Side-chain changes in a nanobody against a LytTR family regulator

A tyrosine in a loop of the target, a LytTR family transcriptional regulator from Runella, offers its ring to both the framework and CDR3 of the starting nanobody. Neighboring strands and loops complete the site.

Target sequence: MNTFLSVVPSESKMALPRFRTKEGERVVDLRRIVYLSAKSNYTQFYMEDGEQVITSHSLNIYVELLEQYGFIRIHKSYLVNEYHLKSCRLRPDRALKLPNGSVIEVARRRYLELKKKVKSQRLTS

Starting nanobody: QVKLEESGGGLVQAGGSLRLSCAASGRTSSIAAVGWFRQTPGKERELVAAIVISTGSTHYADSVKGRFTISRDNAKSTVYLQMNSLKPEDTAVYYCAAFLKYSPDDYWGPGTQVTVSS

The predicted pose of the binder on its target:
């Protein structure tokens, strides 16, 4: 469902990945995104089905766009979708194990806050 | 355990065309996406185009939209970059990269030179 994306500025929606469907091209459902990874001058989207989408936009564009939709900056290189956080495992060595088996780094400054959020989600689930 | 090899580079006049190929071997079923990148001396590699292997969905850098087309032939485990209306600014080493389904590891080809003369 993409109804909430209709309120996102047009320029920002153009930065999001697009997928071909039976109904034509659609902007990706945000719930399908597990996390984003910054590289030099491009961004990788890791999807829940194992797909990857690669765009030429910097992570900063996506941080500004997606933090209001439940995405959390955990490292200068990583933005994680809170929707999938309950399926992750946060380790004491500041590593976050994602549902796809990937392990990504949590910045030192972000670890305590993330630990509290993971703990809170498990109590309410 | 994915190997990539680019081909199809060379010298071409401005306004001309080239078609690059990225042949993948090894565990090609693990590839989720392939990207074409380019690099000029002293600069970082920049994404040119990318394709999602399972769906064929594509992304293009603004500088190449309408001129370049990325495509795939899954039976041959090969991804192509058709480059039309080439400009001297397109001169670079072009690399293909494979991004895996369930791993953050990336695999890169050795690169192929494209030179566009005015």
């Amino acid at each position: 469902m993409n109804t909430f994306l209709s309120v996102v500025p047009s320029e920002s929606k153009m930065a999001l990945p697009r997928f071909r469907t039976k109904e034509g091209e659609r902007v990706v459902d945000l719930r399908r995104i597990v996390y984003l990874s910054a590289k030099s001058n491009y961004t990788q989207f890791y999807m829940e089905d194992g797909e990857q989408v690669i765009t030429s936009h910097s992570l900063n564009i996506y941080v500004e766009l997606l933090e209001q939709y439940g995405f959390i900056r955990i490292h200068k290189s990583y933005l994680v979708n809170e929707y999938h956080l309950k399926s992750c495992r946060l380790r004491p060595d500041r590593a976050l194990k994602l549902p796809n088996g990937s392990v990504i780094e949590v910045a030192r400054r972000r670890y305590l806050e993330l630990k509290k959020k993971v703990k809170s989600q498990r109590l309410t689930s | 355990q994915v190997k990539l090899e680019e081909s199809g580079g060379g010298l071409v006049q401005a306004g001309g065309s080239l078609r690059l190929s990225c042949a993948a071997s090894g565990r090609t079923s693990s590839i989720a996406a392939v990207g074409w990148f380019r690099q000029t001396p002293g600069k970082e590699r920049e994404l040119v185009a990318a394709i999602v292997i399972s769906t064929g969905s594509t992304h293009y850098a603004d500088s190449v939209k309408g001129r370049f087309t990325i495509s795939r032939d899954n039976a041959k485990s090969t991804v192509y970059l058709q480059m039309n209306s080439l400009k001297p600014e397109d001169t670079a080493v072009y690399y293909c990269a494979a991004f895996l389904k369930y791993s953050p590891d990336d695999y890169w080809g050795p690169g192929t030179q494209v030179t566009v003369s005015s």

All structures here are computer predictions, and outcomes come from evaluating their interfaces, not from measurement. Numbering is sequential along each chain rather than by an antibody scheme. Each mutant changes the nanobody and is compared with the running best, initially the starting design.

The mutant p.Ala33Ile+p.Pro104Gly ranks far worse. Beforehand, CDR1 Ala33 rests against target Gln52, while CDR3 Pro104 only grazes target Tyr46 and Ser102. The mutant cannot be placed reliably, so its contacts are unknown. Crowding by isoleucine and a loop loosened by glycine are both possible causes.

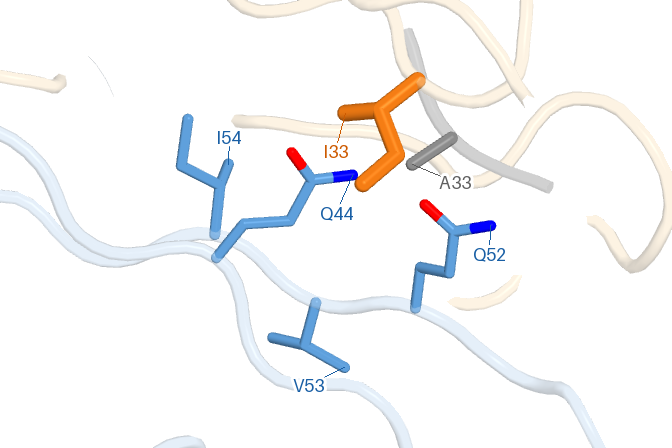
The p.Ala33Ile change near target Gln52 and Ile54, with the old side chain in gray, the new one in orange and target residues in blue. The close-ups each come from a single predicted structure, whose polar contacts are dashed; the text goes by what most predictions agree on, which may be fewer bonds.

With p.Ala33 and the rest of the start restored, p.His59Thr+p.Ser103Ile comes out far behind in the prediction. CDR2 His59 had lain against target Thr55 and Ser56, hydrogen bonding to the latter, and CDR3 Ser103 had brushed target Tyr46 and Gln52. Threonine may lack histidine's reach, but without a dependable model neither change can be singled out.

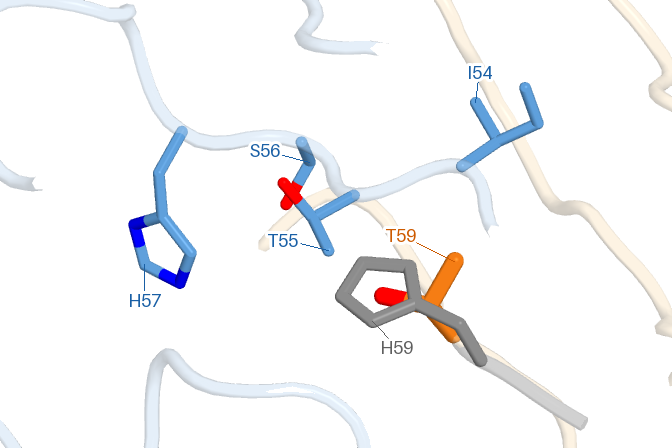
The p.His59Thr change near target Thr55 and Ser56.

For p.Pro104Asp, predicted affinity is much higher. Aspartate settles against target Tyr46, which proline hardly reached, and the backbone of nanobody Ser103 gains a hydrogen bond to target Gln52. Replacing the rigid proline with a small polar residue may let CDR3 sit closer. This mutant becomes the running best.

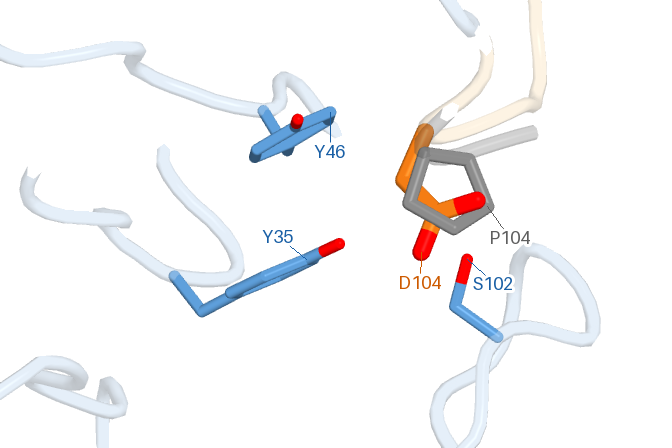
The p.Pro104Asp change near target Tyr35, Tyr46 and Ser102.

The CDR3 change p.Leu100Arg ranks worse. Leucine and arginine both hydrogen bond to target Gln52 through their backbone, so the new charge finds no partner and the contacts leave the decline unexplained.

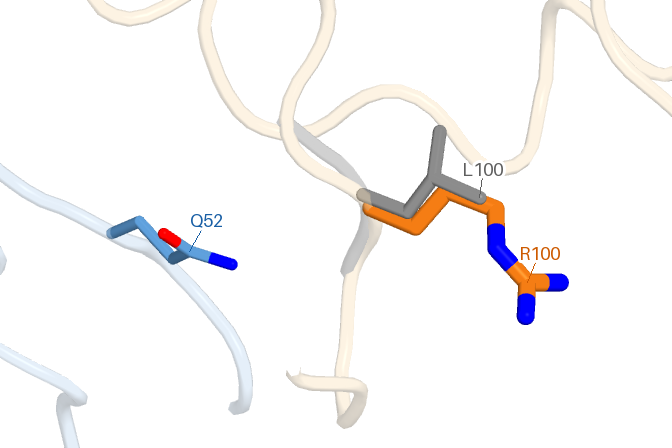
The p.Leu100Arg change near target Gln52.

Also in CDR3, p.Tyr102Glu is expected to reduce affinity sharply. The tyrosine lies along target Asp49 and Gly50 and hydrogen bonds to their backbone. Glutamate only skims target Gly50 and Asn100, and nanobody Ala33 loses contact with target Gln52. Removing the ring probably costs packing, and a negative charge may be unwelcome near target Glu48 and Asp49.

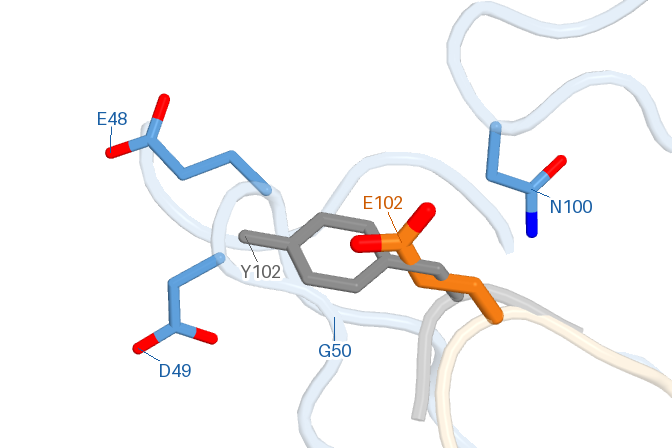
The p.Tyr102Glu change near target Glu48, Asp49 and Gly50.

Predicted affinity is much lower for p.Asp104Val. Valine still sits against target Tyr46, so that contact alone cannot account for aspartate's advantage. The position may prefer a polar side chain, or valine's branching may constrain the loop.

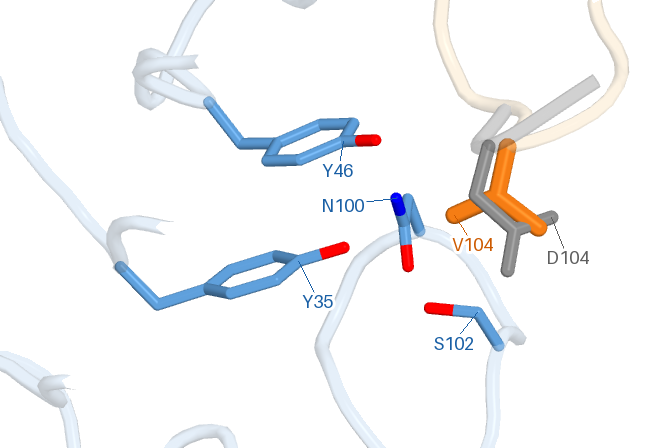
The p.Asp104Val change near target Tyr46 and Ser102.

In CDR2, p.His59Asn comes out behind in the prediction. Histidine's packing and its hydrogen bonds to target Ser56 give way to glancing contacts with target Pro17, Arg18 and Val53 through Thr55. Nanobody Val52 gains contact with target Glu51, apparently too little compensation. Polarity alone does not seem to replace the ring.

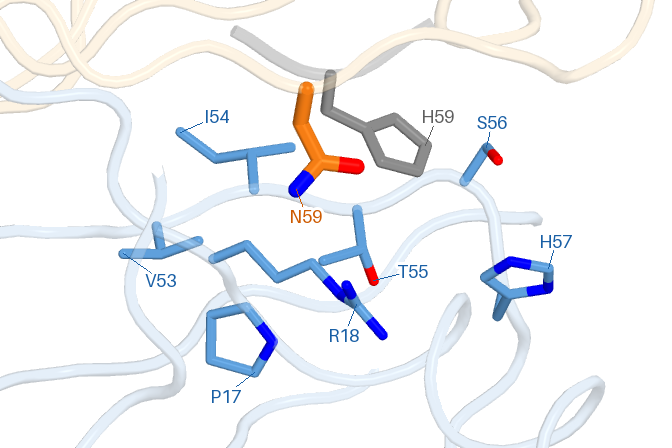
The p.His59Asn change near target Arg18, Thr55 and Ser56.

The pair p.Ala33Leu+p.Tyr102Ile ranks far worse. It enlarges the alanine facing target Gln52 and removes the tyrosine lying along target Asp49 and Gly50. No trustworthy arrangement of the complex emerges, and either change could be responsible.

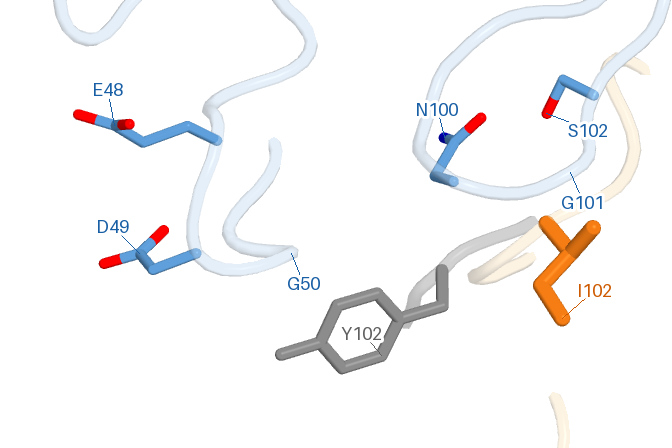
The p.Tyr102Ile change near target Asp49 and Gly50.

Together, p.Val52Thr+p.Asp106Glu are expected to enhance affinity. In CDR2, Val52 had only brushed target Glu51, Gln52 and Val53. Threonine, similar in shape but bearing a hydroxyl, contacts Glu51 and hydrogen bonds to the backbone of Gln52. In CDR3, Asp106 had formed a salt bridge with target Lys39 in the starting design, but by this stage merely grazed target Tyr42. The longer glutamate restores that bridge. Either change may contribute, and both join Asp104 in the running best.

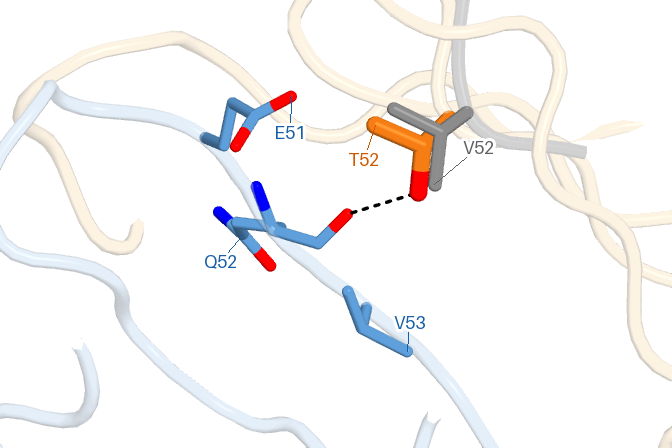
The p.Val52Thr change near target Glu51, Gln52 and Val53.

The CDR3 mutant p.Phe99Ile+p.Tyr102Phe falls far behind in the prediction. It gives up the Phe99 ring that rests on target Gln44 and Ile54, along with the Tyr102 hydroxyl, a likely hydrogen bond donor to the backbone of target Asp49. Its placement is too uncertain to show which loss matters.

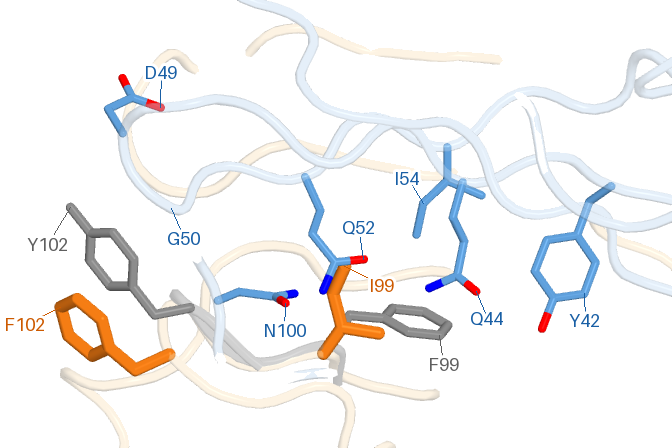
The p.Phe99Ile and p.Tyr102Phe changes near target Gln44, Asp49, Gly50 and Ile54, with the mutant laid onto the earlier design's pose.

With p.Ser54Asn+p.Ser57Gly, predicted affinity is about the same. These CDR2 serines had hydrogen bonded to target Glu51 and the backbone of target Arg18, respectively. Asparagine hardly reaches Glu51 and glycine makes no lasting contact, while nanobody Lys101 gains contact with target Gly50. The lost bonds may be worth little, or the gain may offset them. The running best stays.

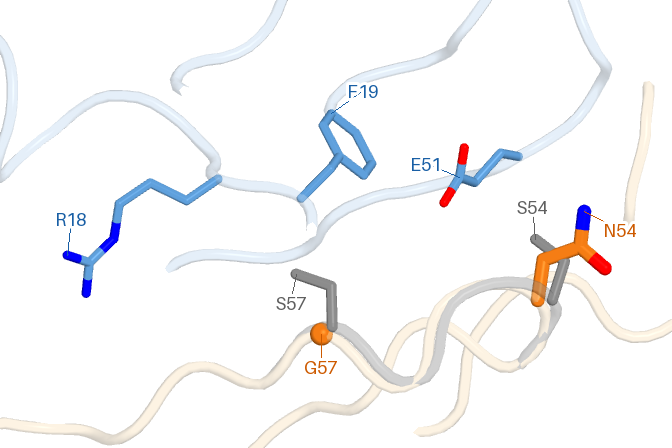
The p.Ser54Asn and p.Ser57Gly changes near target Arg18, Phe19 and Glu51.

On its own, p.Tyr102Ser ranks worse. Serine makes a backbone-to-backbone hydrogen bond with target Gly50 but loses tyrosine's packing and its bond to target Asp49. As with glutamate, a smaller side chain seems unable to cover this loop.

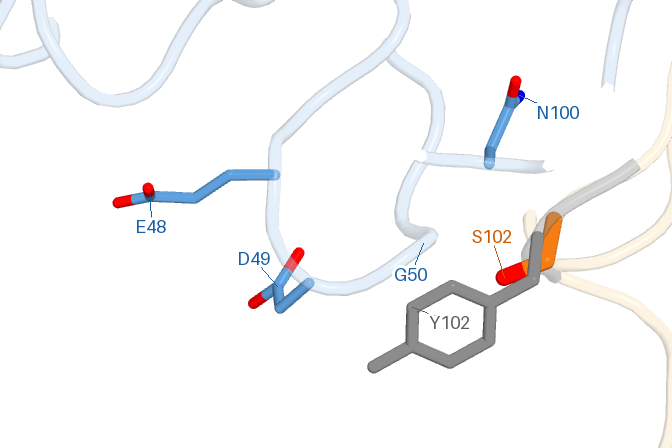
The p.Tyr102Ser change near target Asp49 and Gly50.

A large drop in predicted affinity follows p.Ala33Gly+p.Leu100Tyr. Glycine loses alanine's contact with target Gln52, while tyrosine simply keeps leucine's backbone bond to it. Nanobody Phe99 and Tyr102 gain contacts with target Tyr42 and Asn100, respectively, but Asp104 leaves target Tyr46. This suggests a shift of CDR3 that either change could cause.

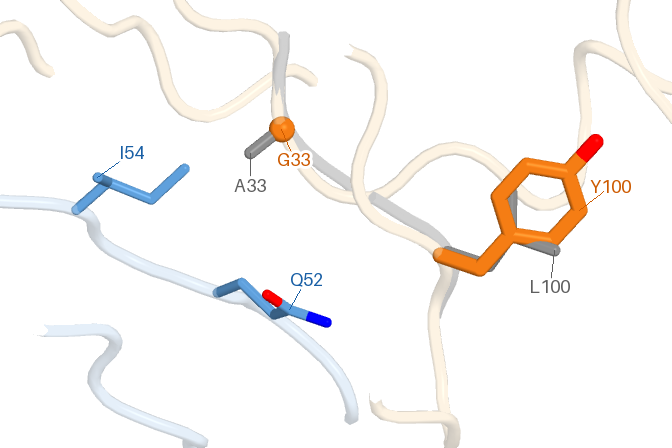
The p.Ala33Gly and p.Leu100Tyr changes near target Gln52 and Ile54.

The combination p.His59Tyr+p.Tyr102Ser ranks far worse. Tyrosine reproduces histidine's contacts with target Thr55 and Ser56, whereas the new serine only skims target Gly50 and Asn100. Again nanobody Phe99 gains target Tyr42 and Asp104 loses target Tyr46. Since p.Tyr102Ser alone cost less, Tyr59 appears to add a penalty in this pairing, though its own contacts do not show why.

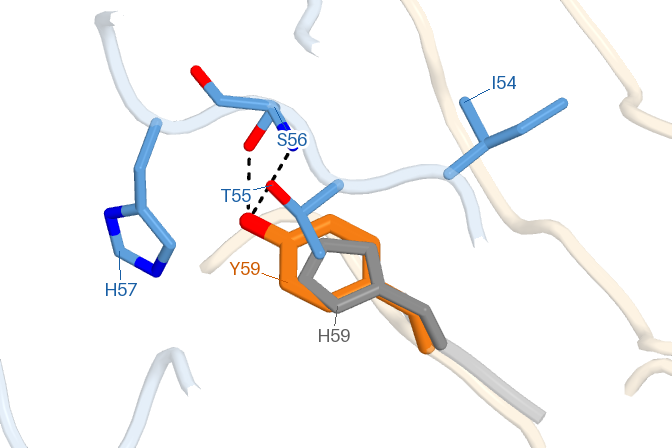
The p.His59Tyr change near target Thr55 and Ser56.

In CDR2, p.Ala50Val is expected to reduce affinity greatly. Alanine's methyl group sits against target Ile54, and with valine the complex cannot be modelled with confidence. Although valine is hydrophobic too, there is probably no room for it.

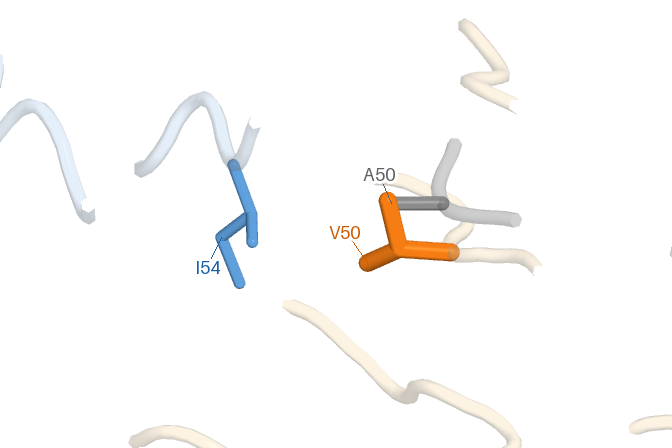
The p.Ala50Val change near target Ile54.

For p.Lys101Tyr+p.Glu106Asp, predicted affinity is lower. The new CDR3 tyrosine lies against target Gly50 and Glu51, where lysine only grazed Gly50. Aspartate, however, loses the salt bridge to target Lys39 and just brushes target Tyr42. That fits a role for glutamate's reach, although removing a positive charge near the target's acidic loop could also matter.

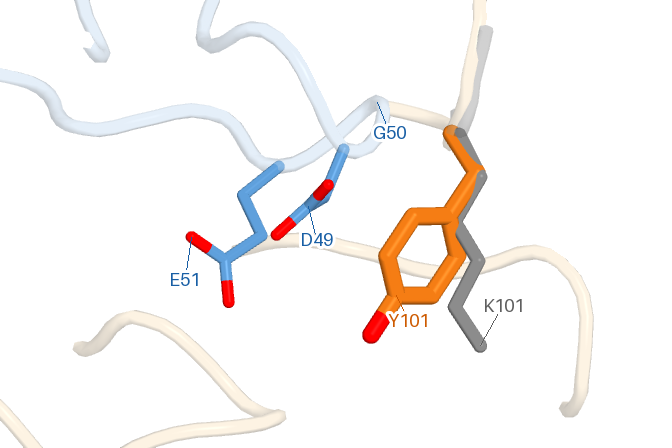
The p.Lys101Tyr change near target Asp49, Gly50 and Glu51.

The change p.Ser57Asn comes out about level in the prediction. Asparagine keeps serine's hydrogen bond to the backbone of target Arg18 and adds contact with target Phe19, to no evident benefit. The position appears tolerant, and serine is retained.

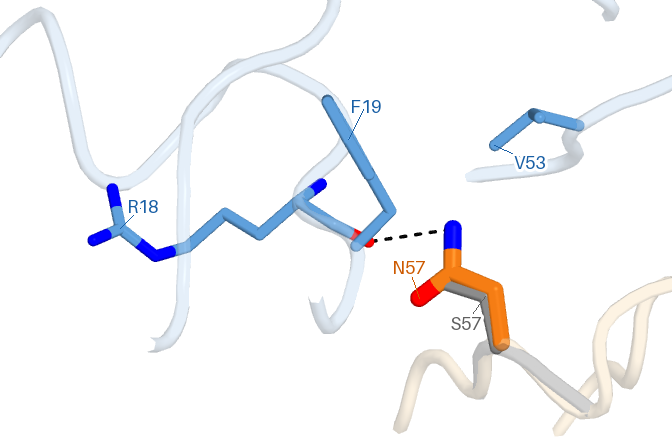
The p.Ser57Asn change near target Arg18 and Phe19.

The best design overall is p.Val52Thr+p.Pro104Asp+p.Asp106Glu. It ranks far better than the start, and its predicted interface is moderately confident.

Final nanobody: QVKLEESGGGLVQAGGSLRLSCAASGRTSSIAAVGWFRQTPGKERELVAAITISTGSTHYADSVKGRFTISRDNAKSTVYLQMNSLKPEDTAVYYCAAFLKYSDDEYWGPGTQVTVSS

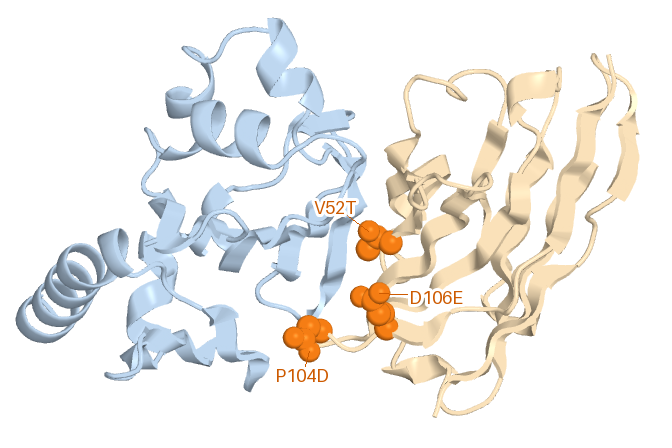
The final complex, with the target in pale blue, the nanobody in pale orange and side chains that differ from the start as orange spheres.

The predictions favor a binder that covers target Tyr42 and Ile54 with hydrophobic side chains and meets the surrounding strands and loops with well-placed polar groups. Nanobody Phe37 and Leu47, never varied, cover Tyr42, while Leu47, Phe99 and a small Ala50 cover Ile54. The clearest single gain is nanobody Asp104, which in the final model rests on target Tyr46 and hydrogen bonds to target Ser102. Rings able to hydrogen bond are favored elsewhere: His59 at target Ser56, and Tyr102 along target Asp49 and Gly50. Nanobody Thr52, bonding to target Gln52, and Glu106, reaching target Lys39, are favored as a pair.

The predictions argue against extra bulk at nanobody position 50, valine at 104, arginine at 100, asparagine at 59, and a small or acidic residue at 102. Ala33 is safest kept, although it was only changed alongside other residues. Nanobody positions 54 and 57 appear to leave the most freedom.